# Mutating an antibody Fv against a RelE/ParE family toxin

The target is a type II toxin-antitoxin system RelE/ParE family toxin from Frankiaceae.

Target sequence: MPTYAATVRFYADYRRLRPEQRAAFDRARKLFFQGLTEGRFHPSLRVKSFKSKPGMWELTWAPDGRALWSYGPPQPGHGSDPHVIWARVGSHDIFRD

Starting Fv, numbered sequentially along each chain: VH: QVQLVQSGAEVKKPGASVKVSCKASGYDFEYDLIHWVRQAPGQGLEWMGRIFLPIGSTKYAPRLQDRVTMTRDTSTSTVYMELSSLRSEDTAVYYCARTSMDEELNDFVWGQGTTVTVSS VL: DVVMTQSPLSLPVTLGQPASISCKSSQSLLDSFGINWLNWFQQRPGQSPRRLIYKASNLDSGVPDRFSGSGSGTDFTLKISRVEAEDVGVYYCMQDIGALRTFGQGTRLEIK

Predicted starting complex, target first:
């Protein structure tokens, strides 16, 4: 099973979402982790690498909803399972920060 | 242009192991899945497994999971497939193939193949 | 374990005529979002395979539009509207709905 952690900024971002936005992101997050297990992401997530910033990726969780994430080091006791670090969540404006 | 270049042909005896390499060029290797597919003479394609390059996670076909190991070396943009306890039915051409988890890079690129012959 | 079954296994065709290849899966390849996780590959004599179709009906880049894919769930078809000499080879379907992939047995297309 994939593991995850998040930055301090991500937690602040997540708290600023409205309840319906948090639900939409949480649904996208479940689909995202299923994709890591299956070895492909569902096209609705529009997962893309962030070419100008190596190691950073984005996904889409709503029409104006985006999240930034990266892979982290494998975690003890989890073998080679993916480890994800959530960096940001919000609108397109998170790309400007 | 994305390219996958595989190591040269191998001749092995039953019971030995073989390690085939697959080197990527022309793109950022570290965001990819590399599949291994083999084809025995006159036969169809058999999916062996895949490795996800950012973290080295693997998934193997159940028939082969006890004998196959896939690894990566990100510093050289190279993936390795090792098959142990070789038998004559492992004689095949071994292909690596690349897909991306980036939705915008929706291609399926194959290496040239590596012939492995297992004979006494 | 998703088993992929192709028919026919051998397909002699007259140049310029249509060809049709069937692929059936032991389990549905249709996901809850309406996507069919079925691919078609072509392998010309002496060459590595090449993807033709993904997600059952999407033509891959650089593939001639005489190729098309259709079907849903467990039954899928690859069609060539007019067979050309360069179409000689073996055609494989492959499922990728889960973490494992499996190929059909292949269909050998020949000019008679």
């Amino acid at each position: 099973m994939p593991t995850y952690a998040a930055t301090v900024r991500f937690y602040a971002d997540y708290r600023r979402l409205r309840p319906e936005q948090r639900a939409a992101f949480d649904r996208a997050r479940k689909l995202f982790f299923q994709g890591l297990t299956e070895g492909r992401f569902h096209p609705s997530l529009r997962v893309k690498s962030f070419k100008s910033k190596p190691g950073m990726w984005e996904l889409t969780w709503a029409p104006d909803g985006r999240a930034l994430w990266s892979y982290g080091p494998p975690q003890p006791g989890h073998g080679s399972d993916p480890h994800v670090i959530w960096a940001r969540v919000g609108s397109h404006d998170i790309f400007r920060d | 242009q994305v390219q996958l270049v595989q190591s040269g042909a191998e001749v092995k005896k039953p019971g030995a192991s073989v390690k085939v390499s697959c080197k990527a060029s022309g793109y950022d290797f570290e965001y990819d899945l590399i599949h291994w597919v083999r084809q025995a003479p006159g036969q169809g394609l058999e999916w062996m497994g895949r490795i996800f390059l950012p973290i080295g996670s693997t998934k193997y076909a159940p028939r082969l999971q006890d004998r196959v190991t896939m690894t990566r070396d990100t510093s050289t943009s190279t993936v390795y497939m090792e098959l142990s306890s070789l038998r004559s039915e492992d004689t095949a051409v071994y292909y690596c193939a690349r897909t991306s988890m980036d939705e915008e890079l929706n291609d399926f690129v194959w290496g040239q193949g590596t012939t492995v012959t297992v004979s006494s | 374990d998703v088993v992929m079954t192709q028919s026919p296994l051998s397909l002699p065709v007259t140049l310029g005529q249509p060809a049709s290849i069937s692929c059936k899966s032991s389990q549905s390849l249709l996901d809850s979002f309406g996507i069919n996780w079925l691919n078609w590959f072509q392998q010309r004599p002496g060459q590595s395979p090449r993807r033709l179709i993904y997600k059952a009906s999407n033509l891959d880049s650089g593939v001639p539009d005489r190729f098309s894919g259709s079907g849903s769930g467990t039954d899928f078809t690859l069609k060539i509207s007019r067979v050309e000499a360069e179409d000689v080879g073996v055609y494989y379907c492959m499922q990728d709905i889960g973490a494992l992939r499996t190929f059909g047995q292949g269909t050998r297309l020949e000019i008679k």

All structures and binding outcomes here are computed predictions; none has been measured.

## Trial 1: light-chain I35→V and I97→F

With light-chain I35→V and I97→F, the Fv is predicted to bind better and becomes the parent. The starting design cannot be placed reliably on the target, whereas V35 now grazes target H42 and F97 grazes target R40. Such faint contacts do not explain the gain.

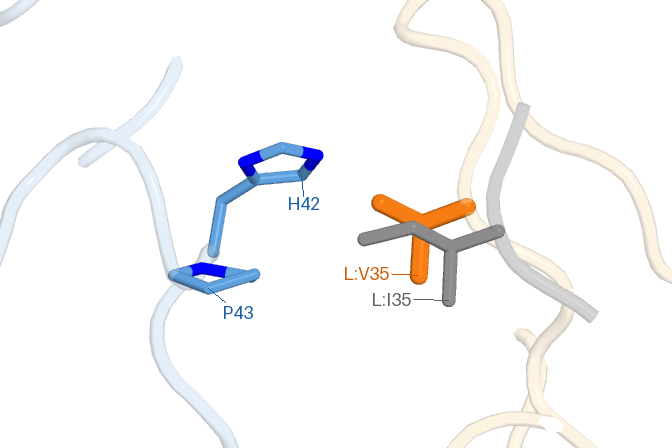
Light-chain I35→V beside target H42 and P43, with the old side chain gray, the new one orange and the target blue. Each close-up shows one of several predicted models, with close polar atoms joined by dashes; only those that persist from model to model count as bonds in the text.

## Trial 2: heavy-chain I55→Y

Heavy-chain I55→Y, in CDR-H2, makes a far better predicted binder and is carried forward. Isoleucine rests against target Y71 and P82. Tyrosine keeps both, reaches target P74 and D81, and hydrogen-bonds to the backbone of G72 and H83. Nearby, heavy-chain F52 gains contact with target P82. Tyrosine probably suits this patch because aromatic rings sit well against prolines, while its hydroxyl can satisfy exposed backbone.

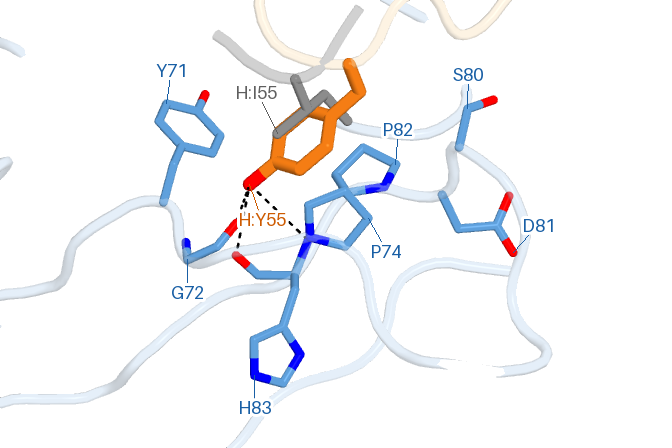
Heavy-chain I55→Y among target Y71, G72, P74, D81, P82 and H83.

## Trial 3: heavy-chain G56→S and M101→D

Heavy-chain G56→S and M101→D give a far poorer predicted binder, so the parent stays. Position 56 only brushes target S80 either way. In CDR-H3, M101 lies across target L36, G39, R40 and F41, of which aspartate keeps only F41. Putting a carboxylate on this partly hydrophobic patch may be costly, though replacing glycine could also strain CDR-H2.

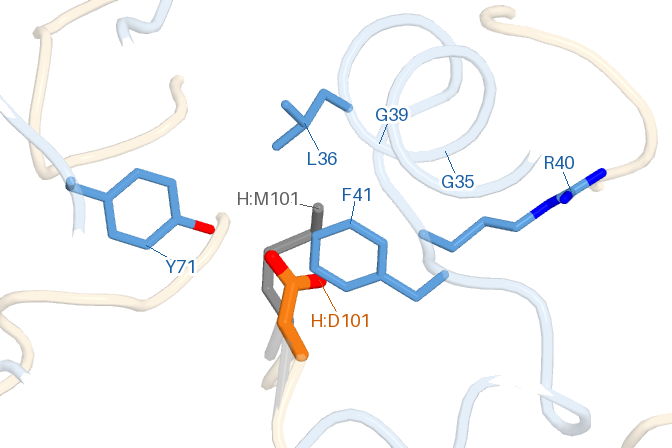
Heavy-chain M101→D beside target L36, G39, R40 and F41.

## Trial 4: heavy-chain E103→F, light-chain W37→Q

The variant with heavy-chain E103→F and light-chain W37→Q is predicted to bind worse and is dropped. F103 preserves the main-chain hydrogen bond to target V47 and shifts its packing from target R46 and V47 to P43 and R46. Q37 hydrogen-bonds to target R40 but gives up tryptophan's contacts with target H42 and P43. Losing that broad ring is a plausible cause.

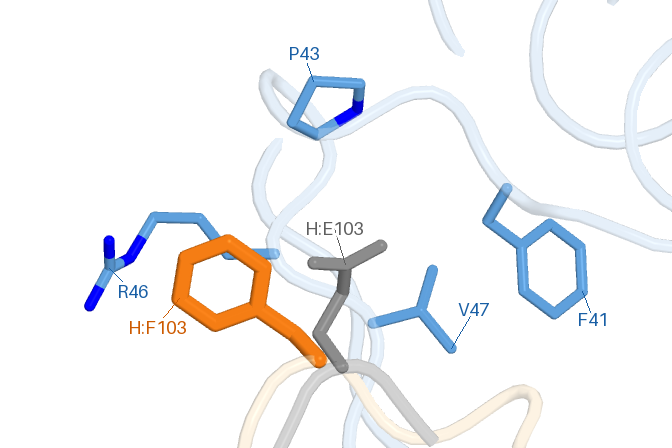
Heavy-chain E103→F near target P43, R46 and V47.

## Trial 5: heavy-chain D102→V, light-chain G98→S

Pairing heavy-chain D102→V with light-chain G98→S yields a much poorer predicted binder, and neither is kept. Valine stays against target W57 but exchanges target K48 for V47. Its neighbours lose their hold: heavy-chain E103 its main-chain bond to target V47, and heavy-chain E104 its salt bridge to target K51. This suggests a displaced CDR-H3, although S98 also loses glycine's marginal contacts with target E38 and R40.

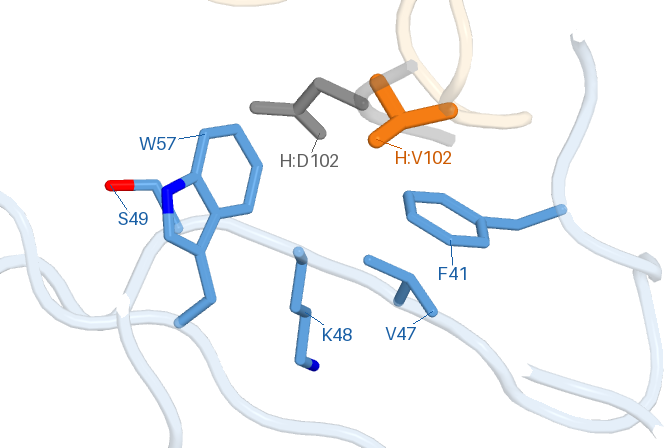
Heavy-chain D102→V with target V47, K48 and W57.

## Trial 6: heavy-chain E103→T, light-chain G98→K

After heavy-chain E103→T and light-chain G98→K, the Fv is predicted to bind about as well, and the parent stands. Threonine keeps the main-chain bond to target V47, adds a side-chain bond to that backbone, and trades target R46 for F41 and P43. K98 merely skims target E38. Heavy-chain R50 loses its bond to target T37, perhaps offsetting any gain.

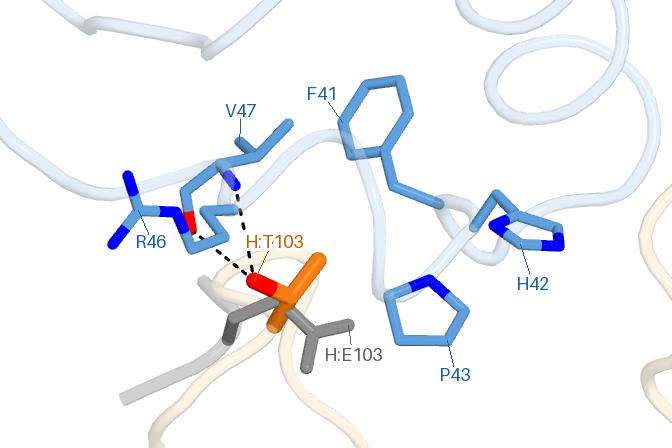
Heavy-chain E103→T near target F41, P43, R46 and V47.

## Trial 7: heavy-chain R50→Q, light-chain R101→G

Heavy-chain R50→Q with light-chain R101→G is predicted to bind far worse and is discarded. The arginines hydrogen-bond to the backbone of target T37 and E38, respectively. Glutamine bonds to target E38 instead, while glycine makes no lasting contact. These target residues end a helix, where free carbonyls favor positive partners, so either arginine could be an anchor.

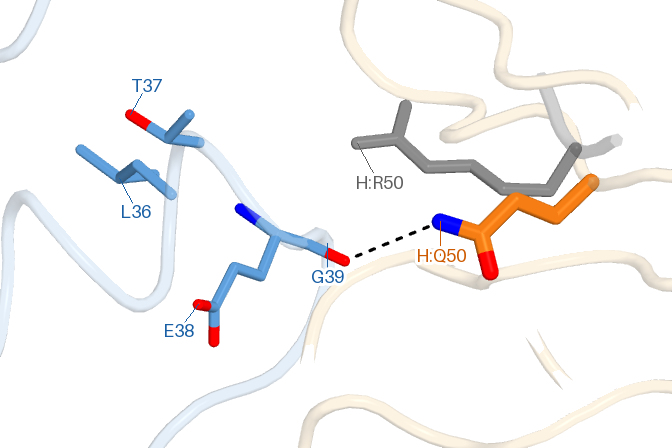
Heavy-chain R50→Q beside target T37 and E38.

## Trial 8: heavy-chain S57→N and M101→T

Heavy-chain S57→N and M101→T produce a comparable predicted binder, which is not adopted. N57 adds target P82 to serine's contact with target S80. T101 retains only target F41, just as aspartate did. Reduced packing alone therefore seems unlikely to explain trial 3, unless N57 compensates here.

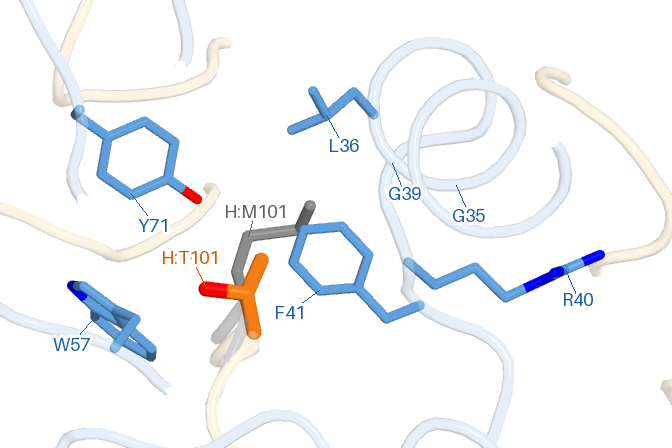
Heavy-chain M101→T among target L36, G39, R40 and F41.

## Trial 9: heavy-chain F52→E, light-chain D31→S

With heavy-chain F52→E and light-chain D31→S, the design is a far poorer predicted binder and is set aside. In the parent, F52 leans on target Y71 and P82, and D31 hydrogen-bonds to target H42. The variant has no dependable placement, so its contacts cannot be read. A charge against those rings, the loss of the histidine's partner, or both could be responsible.

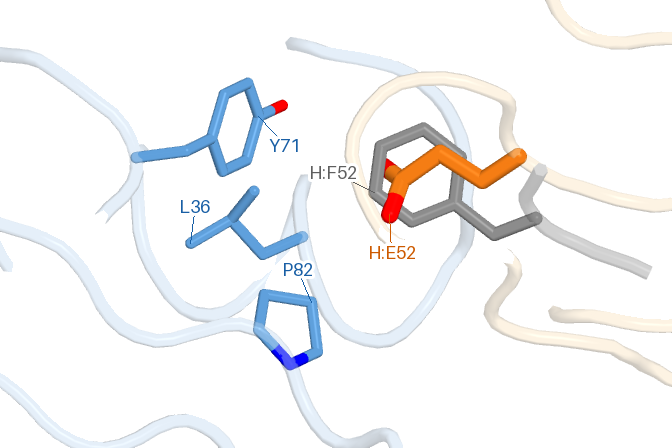
Heavy-chain F52→E with target L36, Y71 and P82.

## Trial 10: heavy-chain M101→L, light-chain V35→K

The combination of heavy-chain M101→L and light-chain V35→K is predicted to bind worse, leaving the parent in place. Leucine holds target G39, R40 and F41 but loses L36. Lysine presses on target P43, which valine only grazed. Since T101 also lost target L36 without a net penalty, suspicion falls on the added positive charge near an already basic target loop.

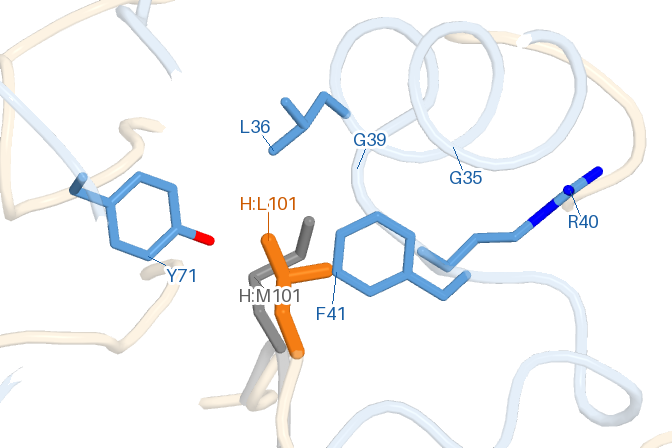
Heavy-chain M101→L beside target L36, G39, R40 and F41.

## Trial 11: heavy-chain E103→Y, light-chain A99→K

Heavy-chain E103→Y and light-chain A99→K leave predicted binding essentially unchanged and are not retained. K99 sits more firmly against target T37 and E38 than alanine did. Y103 behaves like the earlier phenylalanine, touching target P43 and R46 and keeping the main-chain bond to V47. That resemblance points toward light-chain W37→Q as the liability in trial 4.

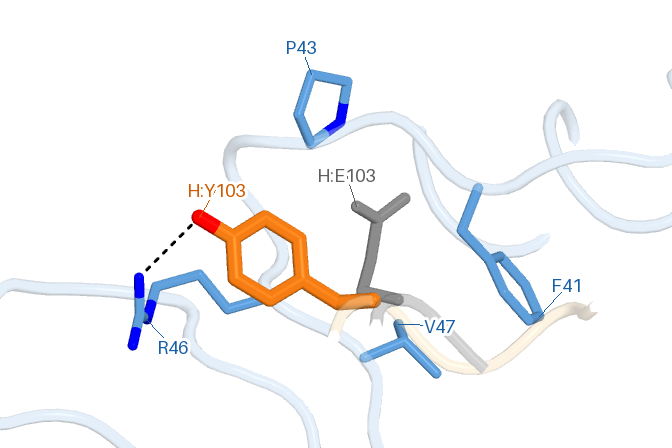
Heavy-chain E103→Y near target P43, R46 and V47.

## Trial 12: heavy-chain S57→E and E103→Q

Heavy-chain S57→E and E103→Q give a better predicted binder, which becomes the parent. E57 contacts target S80, as serine did. Q103 keeps glutamate's contacts, adds packing against target F41, and hydrogen-bonds to the backbone of target F41, H42, R46 and V47. An amide can donate to carbonyls where a carboxylate cannot, a likely explanation, though neither mutation is tested alone. Heavy-chain E104 also gains a salt bridge to target K48, but so it does in some poorer variants.

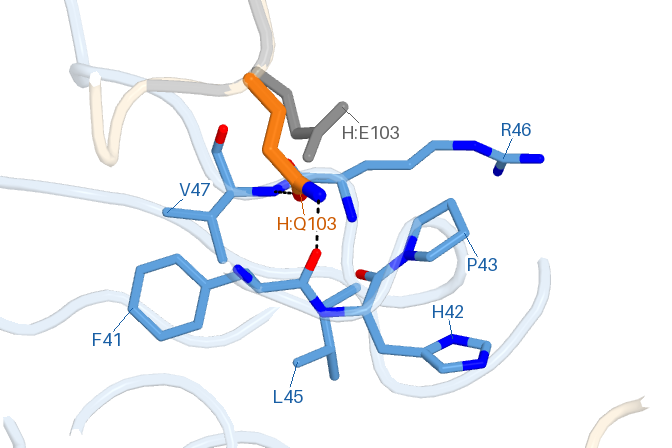
Heavy-chain E103→Q among target F41, H42, R46 and V47.

## Trial 13: heavy-chain P54→L and E104→R

Carrying heavy-chain P54→L and E104→R, the Fv is predicted to bind much like the parent, which stays. Leucine reaches target Y71, where proline had no stable contact. R104 gives up the salt bridges to target K48 and K51 but still lies against K48, and both it and heavy-chain D102 now hydrogen-bond to target S49. The exchange appears roughly even.

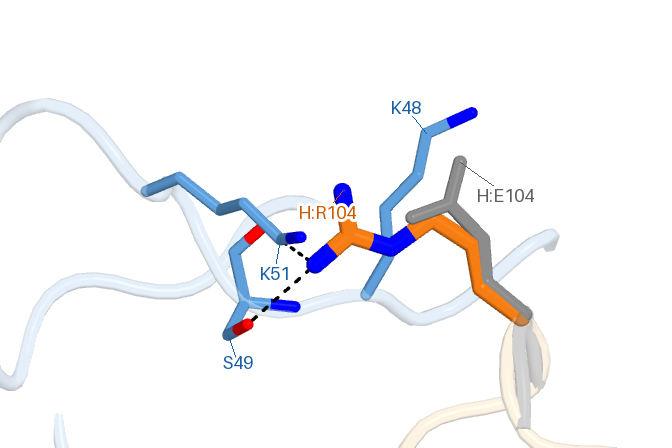
Heavy-chain E104→R beside target K48, S49 and K51.

## Trial 14: heavy-chain L33→F, light-chain R101→N

Heavy-chain L33→F plus light-chain R101→N makes a much poorer predicted binder and is rejected. F33 touches target G39 as leucine did, but heavy-chain M101 moves from target L36, G39 and R40 to W57, W69 and Y71, possibly crowded by the ring. Light-chain N101 loses arginine's bond to the target E38 backbone. Both trials removing this arginine fare badly, though neither isolates it.

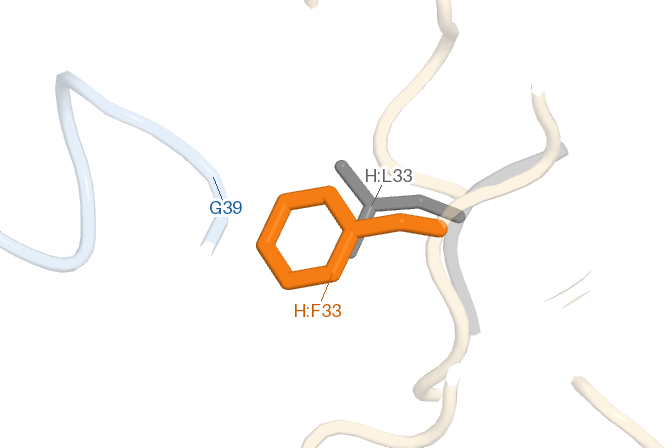
Heavy-chain L33→F next to target G39.

## Trial 15: heavy-chain E104→R, light-chain F33→L

Heavy-chain E104→R with light-chain F33→L is predicted to bind about equally well, and the parent is kept. Leucine preserves phenylalanine's contacts with target L31 and H42, so the ring seems dispensable. R104 again swaps its salt bridges for hydrogen bonds to target S49, suggesting that this position need not be acidic.

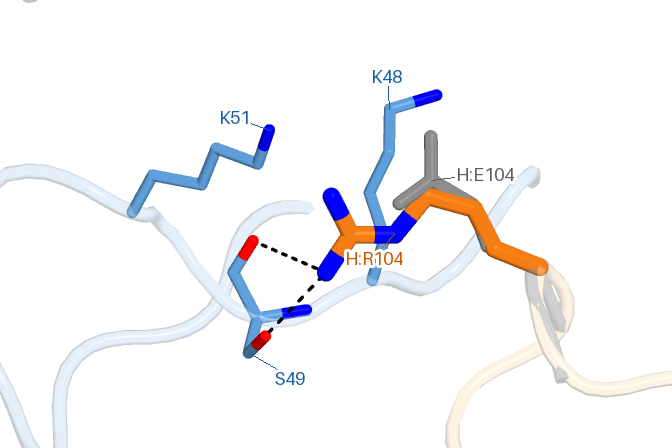
Heavy-chain E104→R with target K48, S49 and K51.

## The resulting design

The best design comes from trial 12 and is predicted to bind far better than the start, with a confidently modelled interface. It carries light-chain I35→V and I97→F, and heavy-chain I55→Y, S57→E and E103→Q.

Final sequence: VH: QVQLVQSGAEVKKPGASVKVSCKASGYDFEYDLIHWVRQAPGQGLEWMGRIFLPYGETKYAPRLQDRVTMTRDTSTSTVYMELSSLRSEDTAVYYCARTSMDQELNDFVWGQGTTVTVSS VL: DVVMTQSPLSLPVTLGQPASISCKSSQSLLDSFGVNWLNWFQQRPGQSPRRLIYKASNLDSGVPDRFSGSGSGTDFTLKISRVEAEDVGVYYCMQDFGALRTFGQGTRLEIK

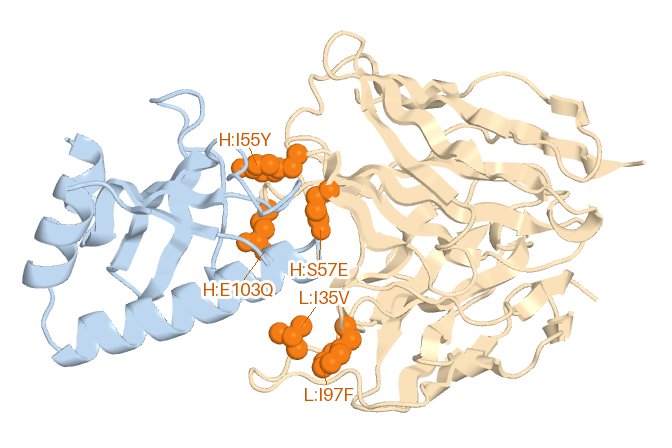
The final complex, with the target pale blue, the binder pale orange and mutated side chains as orange spheres.

## What this target wants

The predictions favor side chains that combine packing with hydrogen bonds to the target's backbone. The clearest case is tyrosine at heavy-chain 55, alongside heavy-chain F52, on the patch around target Y71 and P82. Glutamine appears best at heavy-chain 103, facing target F41 to V47, although other residues preserve the main-chain bond there.

Paired mutations suggest keeping arginines at heavy-chain 50 and light-chain 101 for the helix end, light-chain W37 and D31 around target H42, and heavy-chain D102 by target K48 and W57. There is more freedom at heavy-chain 54, 57 and 104 and light-chain 33 and 99.

With the same caution, the predictions disfavor acids at heavy-chain 52 and 101, extra bulk at heavy-chain 33 and 56, and lysine at light-chain 35.